# Designing an antibody Fv against a bacterial DUF2283 protein

The target is a bacterial DUF2283 domain-containing protein: MRLSYHADTDSLYIHLVERPGTEAQEVAPGIVVDFDDSGKPVGIDIDHAQSVLDLTTLEAESLPLKVSTA

The starting Fv, numbered sequentially along each chain: VH: EVQLVESGAEVKKPGASVKVSCKASGYTFTKYAIHWVRQAPGQRLEWMGWIKFETGRTKYSQKFQDRVTITRDTSASTAYMELSSLRSEDTAIYYCARLDITIEYEDGTVKKTISDYWGQGTLVTVSS VL: QSALTQPASVSGSPGQSITISCTGTSSDIGGYNFVSWFQQHPGKAPKLMLYDVSKRPSGVSSRFSGSKSGNTASLTISGLQAEDEADYYCSSLAPGTPLVFGGGTKLTVL

Modelled complex:
Amino acid sequence: MRLSYHADTDSLYIHLVERPGTEAQEVAPGIVVDFDDSGKPVGIDIDHAQSVLDLTTLEAESLPLKVSTA
Amino acid sequence: EVQLVESGAEVKKPGASVKVSCKASGYTFTKYAIHWVRQAPGQRLEWMGWIKFETGRTKYSQKFQDRVTITRDTSASTAYMELSSLRSEDTAIYYCARLDITIEYEDGTVKKTISDYWGQGTLVTVSS
Amino acid sequence: QSALTQPASVSGSPGQSITISCTGTSSDIGGYNFVSWFQQHPGKAPKLMLYDVSKRPSGVSSRFSGSKSGNTASLTISGLQAEDEADYYCSSLAPGTPLVFGGGTKLTVL
């Protein structure tokens, strides 16, 4: 999962997966979900990011991470 | 590759309106803004506004907000800038541009990227 | 937002170094590192020369360098060449606010 902050527009894009989106839907004011051609979400765009999000921190908890060992 | 191609030069009378188009080629139009910047002869660059292509959200310069309308057509990959109530002072070259400043966070890594892509400019002449 | 202040013109001889200043406020130049410099030759669209105060895009000569101190950013061009004769604009961005340009500086290479 990758986050892209666009400073010119004050928008945060959340790349859920690294697949191209073919269709977008505004699910709430200022929140758009990109979907692939199977209807699966691939990204989320959040407008007005500084006013609706706390961008001073980034925390991830309890992610199901796989540990690779040589 | 990203390329911005603008519509041709226009000659207008005072009081008329002009609508300049900016066609984007490339796959990145949905996540980025198109900025509009003008330059009168011998004058500085003047930012007019931007449109976020994916949502149609706009931001306008306070100077132009009463006379400028920026729109887009996602199916045509084209942004438009319309300036109304034209005056001789509006004689200028009008540029569209992608002026992206992006900060990416991935796997605990921060990467900043920047790009600038400019249209060729559209001369709008306002004369009586 | 206030416009950024640049000198109207600067000049130098081939081989010399020159510096162009760009002064803003704590709300723009002083508060953020989203400072860019554009070069514009007559009849051409602007071209990005520096971003993030001092970083060069691919293809831009290392003769172009940048710095910032307080509310003032600086573009330095070393080893002046005839093709460096152009207008130079600084810009500054505070996220989500209007993009601000400087008034431009005409560089003449004598």
């Amino acid at each position: 999962m990758r986050l892209s902050y666009h400073a010119d527009t004050d928008s945060l894009y959340i790349h859920l997966v690294e697949r191209p989106g073919t269709e977008a839907q505004e699910v709430a004011p200022g929140i758009v979900v990109d979907f692939d051609d199977s209807g699966k979400p691939v990204g989320i765009d959040i407008d007005h990011a500084q006013s609706v999000l706390d961008l001073t921190t980034l925390e991830a908890e309890s992610l199901p991470l796989k540990v690779s060992t040589a | 590759e990203v390329q911005l191609v603008e519509s041709g030069a226009e000659v207008k009378k005072p009081g008329a309106s002009v609508k300049v188009s900016c066609k984007a080629s490339g796959y990145t139009f949905t996540k980025y803004a198109i900025h509009w910047v003008r330059q009168a002869p011998g004058q500085r660059l003047e930012w007019m506004g931007w449109i976020k292509f994916e949502t149609g959200r706009t931001k306008y310069s306070q100077k132009f907000q009463d006379r400028v309308t920026i729109t887009r057509d996602t199916s045509a990959s084209t942004a438009y800038m319309e300036l109304s109530s034209l005056r001789s002072e509006d004689t200028a070259i009008y540029y569209c541009a992608r002026l992206d400043i992006t900060i990416e966070y991935e796997d605990g890594t921060v990467k900043k990227t920047i790009s600038d892509y400019w249209g060729q400019g559209t001369l709008v002449t306002v004369s009586s | 937002q206030s416009a950024l202040t640049q000198p109207a013109s600067v000049s130098g001889s081939p081989g010399q170094s020159i510096t162009i200043s760009c002064t803003g406020t704590s709300s723009d130049i002083g508060g953020y590192n989203f400072v860019s410099w554009f070069q514009q030759h007559p009849g051409k669209a602007p071209k990005l020369m520096l971003y993030d105060v001092s970083k060069r895009p691919s293809g831009v000569s290392s003769r172009f360098s940048g710095s910032k101190s307080g509310n003032t950013a600086s573009l330095t061009i070393s080893g002046l060449q005839a093709e460096d004769e152009a207008d130079y604009y600084c810009s500054s961005l505070a996220p989500g606010t209007p993009l601000v340009f400087g008034g431009g500086t005409k560089l003449t290479v004598l």

Every structure and outcome here is a computational prediction, not an experimental measurement.

## 1. Heavy-chain E104T, Y105F and I114M

In CDR-H3, E104 forms a salt bridge with target R2 and touches S4. Y105 pairs its backbone with target L3 and lies against L3 and L58, while I114 has no steady contact.

Predicted affinity falls, so the starting design remains the baseline. The variant cannot be placed reliably on the target, leaving the cause open.

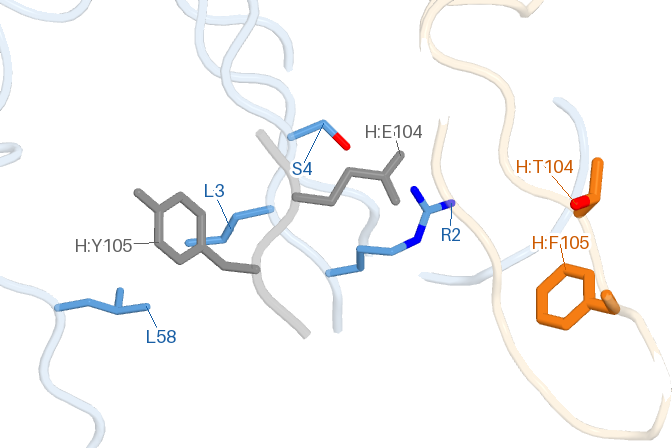
Heavy-chain Y105F and E104T are overlaid on the baseline pose, old side chains gray and new orange, with target R2, L3, S4 and L58 in blue. Here and below, any dashes link polar atoms that lie close in one sampled model; the discussion ignores those that don't recur across predictions.

## 2. Heavy-chain Y27F, L99A and D100N

Y27 in CDR-H1 has no lasting target contact. In CDR-H3, L99 grazes target D8, and D100 puts a negative charge near that same aspartate.

The variant scores below the baseline. No dependable pose emerges to explain why, but removing an apparent charge clash evidently does not guarantee a gain.

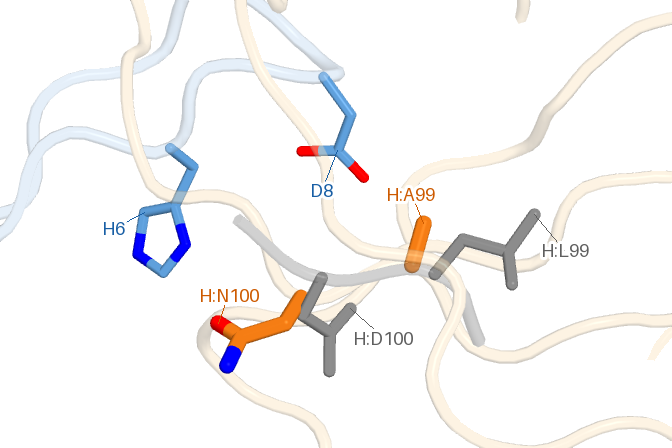
Heavy-chain D100N and L99A are overlaid on the baseline pose near target H6 and D8.

## 3. Heavy-chain W50T, light-chain P95L and G96A

W50 in CDR-H2 hydrogen-bonds to the backbone of target D8 and rests on T9. In CDR-L3, P95 skims the target and G96 bonds backbone to backbone with target A7.

Predicted affinity falls sharply, and the pose becomes uncertain. The substitutions may together disrupt the fit around the target's A7–T9 loop.

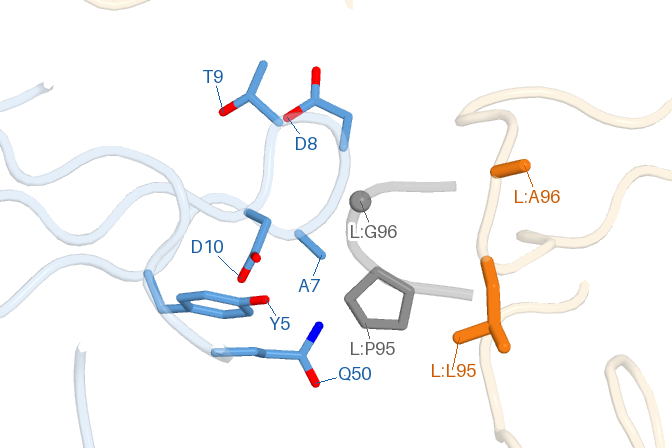
Light-chain G96A and P95L are overlaid on the baseline pose near target Y5, A7–D10 and Q50.

## 4. Heavy-chain E54R, E104T and Y105F

E54 in CDR-H2 faces two like charges, target D34 and D45. E104 contacts target R2 and S4, and Y105 contacts target L3 and L58.

This variant ranks higher and becomes the baseline. R54 forms salt bridges with both aspartates and lies against target Y13 and V32. T104 touches target R2 and hydrogen-bonds to S4, while F105 keeps the backbone pairing. Turning repulsion into attraction is the likeliest explanation, since the other two substitutions also appeared in variant 1, though E54R is not tested alone.

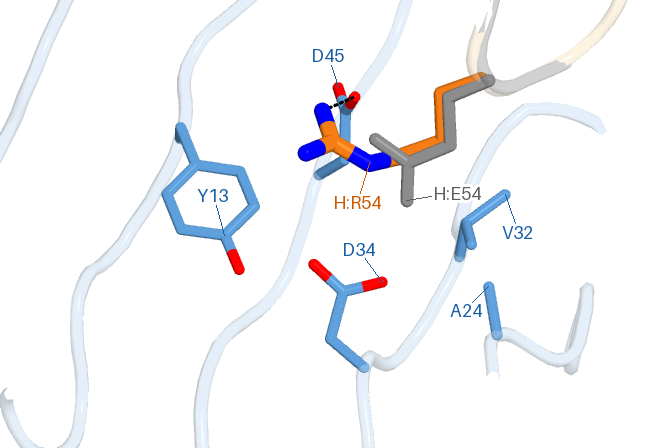
Heavy-chain E54R is shown with target Y13, V32, D34 and D45.

## 5. Heavy-chain T28N, K31E, T102I and I114M

T102 in CDR-H3 touches target S4 and hydrogen-bonds to H6, which K31 in CDR-H1 just reaches. T28 and I114 lack steady contacts.

Predicted affinity rises, and all four substitutions carry forward. I102 rests on target H6, E31 still only grazes it, and light-chain P95 settles against target A7. Hydrogen bonds to target H6 and S4 are lost, so the contacts do not readily explain the gain.

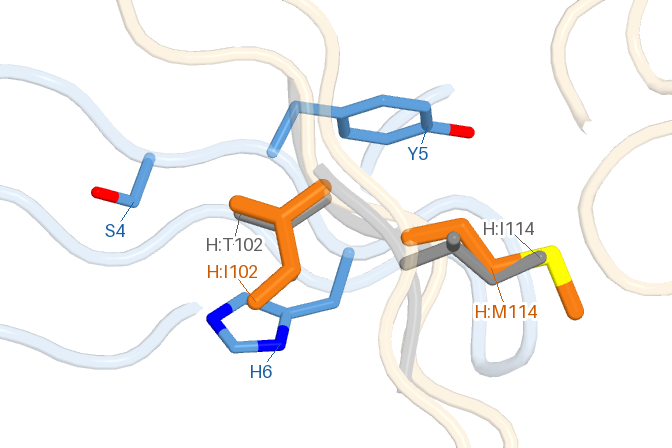
Heavy-chain T102I and I114M are shown with target S4, Y5 and H6.

## 6. Heavy-chain T104E, M114F and S115K

T104 leans on target R2, while M114 and S115, further along CDR-H3, have no regular partner.

The variant ranks about level, and the baseline stays. E104 regains the salt bridge with target R2 and hydrogen-bonds to S4. These bonds may only repay the cost of displacing water from a charged group.

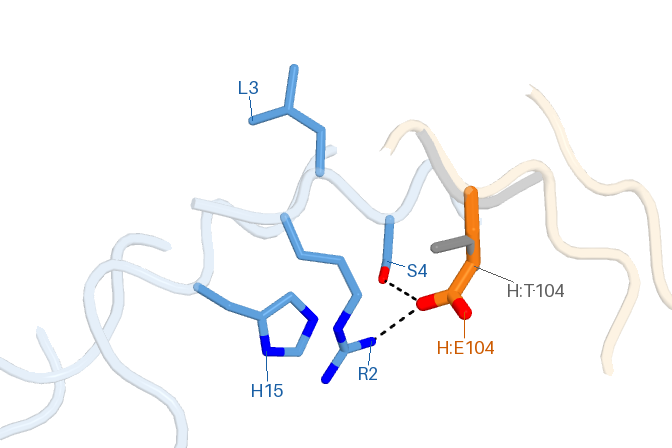
Heavy-chain T104E is shown with target R2, L3, S4 and H15.

## 7. Heavy-chain E31M, Y32H and F105S

In CDR-H1, E31 grazes target H6 and Y32 presses against it. F105 pairs with the backbone of target L3 and covers L3 and L58.

This combination ranks lower. M31 gains contact with target H6 and Y13, but H32 and S105 hardly reach their partners, and heavy-chain R54 loses packing. Giving up two aromatic contacts plausibly outweighs what methionine adds.

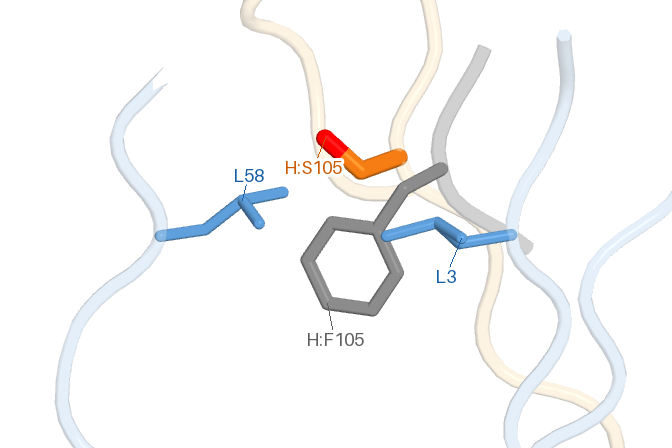
Heavy-chain F105S is shown with target L3 and L58.

## 8. Heavy-chain A33Q and K52L, light-chain L93A and P95L

A33 in CDR-H1 skims target D8 and T9. K52 in CDR-H2 hydrogen-bonds to target S11 and forms salt bridges with D45 and D47. In CDR-L3, L93 touches target A7 and D8, and P95 meets target Y5, A7 and Q50.

The variant scores far below the baseline and has no trustworthy pose. Leucine cannot replace lysine's salt bridges, and the other size changes may distort the fit around the target loop.

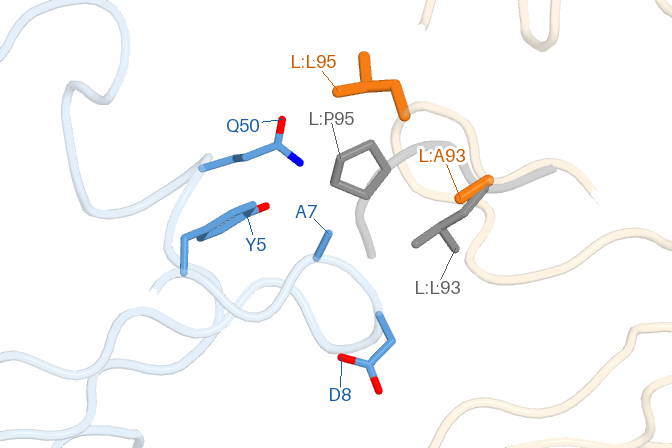
Light-chain P95L and L93A are overlaid on the baseline pose near target Y5, A7, D8 and Q50.

## 9. Heavy-chain R54E, L99A and I102T

R54 bridges target D34 and D45, L99 brushes target D8, and I102 rests on target H6.

Predicted affinity falls steeply. The complex cannot be modelled with confidence, but renewed repulsion at heavy-chain position 54 would fit variant 4. The other substitutions may also contribute.

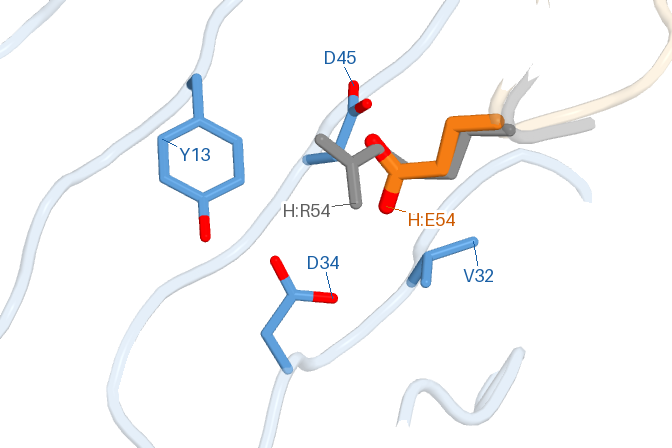
Heavy-chain R54E is overlaid on the baseline pose near target Y13, V32, D34 and D45.

## 10. Heavy-chain R54Q, I101V, I103L and E106R

R54 pairs with target D34 and D45. In CDR-H3, I101 and I103 make backbone bonds and packing contacts with target A7 and Y5 respectively. E106 touches target R2, near E18.

The result ranks below the baseline. Q54 hydrogen-bonds to target D34 but forms no salt bridges. Both backbone bonds survive, though V101 loses its packing. R106 gains a salt bridge with target E18 while approaching the positive R2. The lost charge at heavy-chain position 54 is one likely cost among several.

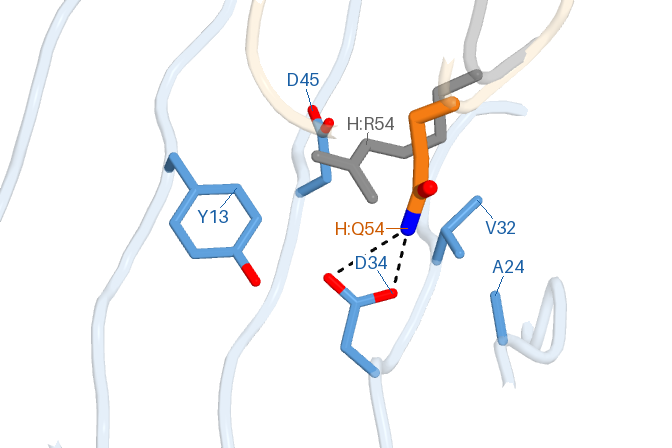
Heavy-chain R54Q is shown with target Y13, V32, D34 and D45.

## 11. Heavy-chain H35F, light-chain L93F and P95V

H35 in CDR-H1 hydrogen-bonds to target D8. L93 sits against target A7 and D8, and P95 against target Y5 and A7.

The variant ranks far lower, with no clear binding position. Phenylalanine cannot supply histidine's hydrogen bond, and two bulkier side chains may crowd target D8.

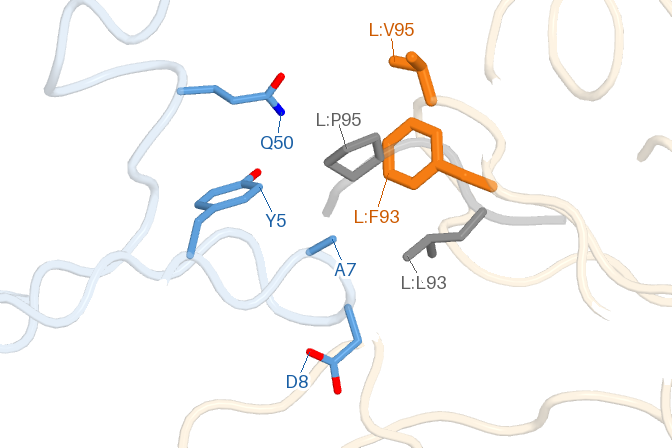
Light-chain P95V and L93F are overlaid on the baseline pose near target Y5, A7, D8 and Q50.

## 12. Heavy-chain H35N, I102V, F105E and E106W

H35 bonds to target D8 and I102 touches target H6. F105 covers target L3 and L58, and E106 meets target R2.

A large fall in predicted affinity follows. V102 and W106 keep their partners, but N35 scarcely reaches target D8. E105 loses the backbone pairing and sets a charge against target L58. The lost hydrogen bonds and the mismatch with a nonpolar patch are probable causes.

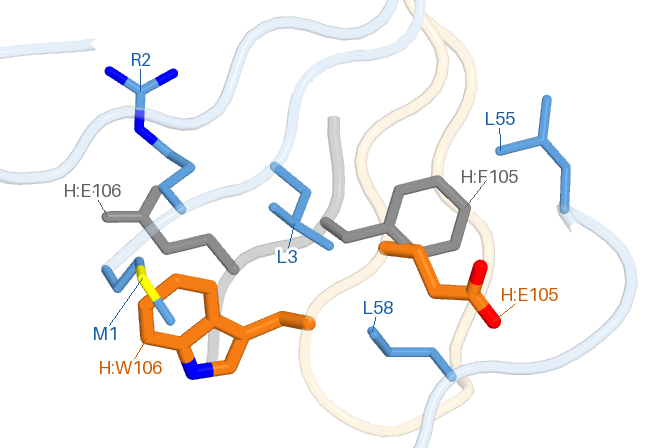
Heavy-chain F105E and E106W are shown with target R2, L3 and L58.

## 13. Heavy-chain K52N and R57N, light-chain G96Q

K52 and R57 in CDR-H2 both hydrogen-bond to target S11 and form salt bridges with D47. K52 also pairs with target D45, and R57 contacts target T9 and H48. G96 bonds to the backbone of target A7.

This variant scores far below the baseline. N52 hardly reaches target D45, N57 makes only a hydrogen bond to target D47, and Q96 trades its backbone bond for contact with target D10. Short, neutral side chains seem poorly suited to this acidic surface, and losing glycine's flexibility may add to the cost.

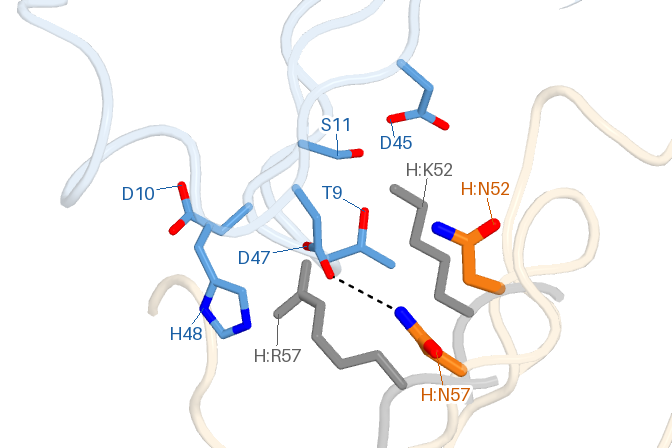
Heavy-chain R57N and K52N are shown with target T9, S11, D45, D47 and H48.

## 14. Heavy-chain F29V, light-chain T97E and P98G

F29 lies in CDR-H1, and T97 and P98 in CDR-L3. None touches the target steadily.

Predicted affinity rises, making this the new baseline. The new residues also lack steady contacts, while light-chain P95 shifts its packing from target A7 toward Q50. An indirect effect on loop shape is possible, but the contacts do not establish one.

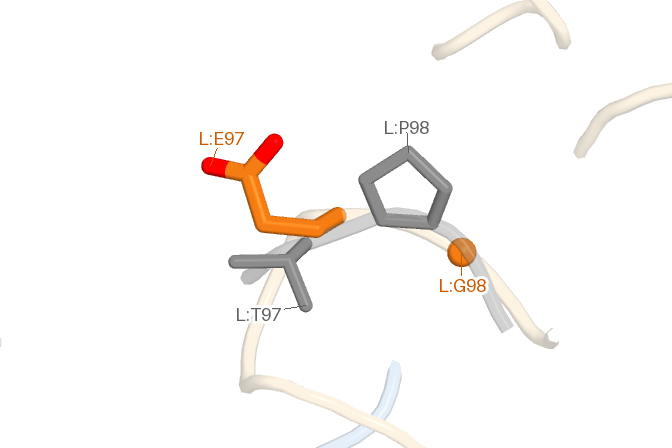
Light-chain T97E and P98G are shown with no target residue near enough to draw.

## 15. Heavy-chain R57L, L99D and I103A, light-chain G96R

R57 engages target T9, S11, D47 and H48, and L99 grazes target D8. I103 and G96 pair with the backbones of target Y5 and A7 respectively.

The variant ranks far lower and cannot be positioned reliably. Plausible costs include losing arginine's polar bonds, placing an acid beside target D8, and reducing packing against target Y5.

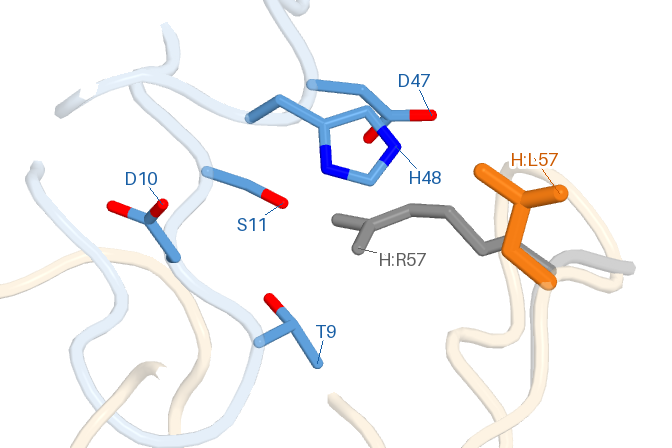
Heavy-chain R57L is overlaid on the baseline pose near target T9, S11, D47 and H48.

## 16. Heavy-chain E31P, L99Y, F105Y and D107T

E31 and L99 lightly touch target H6 and D8 respectively. F105 contacts target L3 and L58, while nearby heavy-chain D107 has no steady partner.

Predicted affinity falls. Y105 keeps the backbone bond and lies against both leucines. Heavy-chain D100 gains a hydrogen bond to target H6, while heavy-chain I101 loses packing against target A7. These mixed changes offer no clear cause.

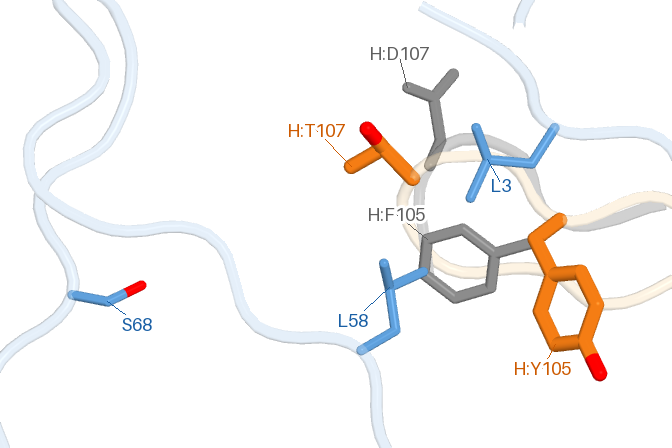
Heavy-chain F105Y and D107T are shown with target L3, L58 and S68.

## The final design and what the target wants

Variant 14 is the best overall, ranking far above the start with a moderately confident predicted interface. It carries heavy-chain T28N, F29V, K31E, E54R, T102I, E104T, Y105F and I114M, plus light-chain T97E and P98G.

Its sequence: VH: EVQLVESGAEVKKPGASVKVSCKASGYNVTEYAIHWVRQAPGQRLEWMGWIKFRTGRTKYSQKFQDRVTITRDTSASTAYMELSSLRSEDTAIYYCARLDIIITFEDGTVKKTMSDYWGQGTLVTVSS VL: QSALTQPASVSGSPGQSITISCTGTSSDIGGYNFVSWFQQHPGKAPKLMLYDVSKRPSGVSSRFSGSKSGNTASLTISGLQAEDEADYYCSSLAPGEGLVFGGGTKLTVL

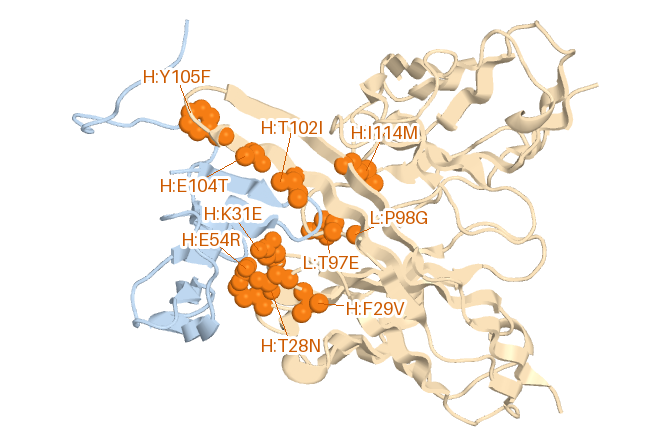
The final complex shows the target in pale blue, the binder in pale orange and side chains changed from the start as orange spheres.

The predictions favor long, positive side chains at heavy-chain 52, 54 and 57, facing target D34, D45 and D47. They also favor a CDR-H3 whose backbone pairs with target A7, Y5 and L3 through heavy-chain I101, I103 and F105, with nonpolar side chains and an aromatic ring against target L58. Heavy-chain 104 appears to accept threonine or glutamate. Around the target's A7–T9 loop, the preferred designs keep the hydrogen-bonding heavy-chain H35 and W50, along with light-chain L93, P95 and G96.

The predictions argue against acidic or neutral replacements opposite the aspartates, small or charged residues at heavy-chain 105, and reshaping the pocket around target D8. Because every variant combines substitutions, these preferences for individual positions remain inferences.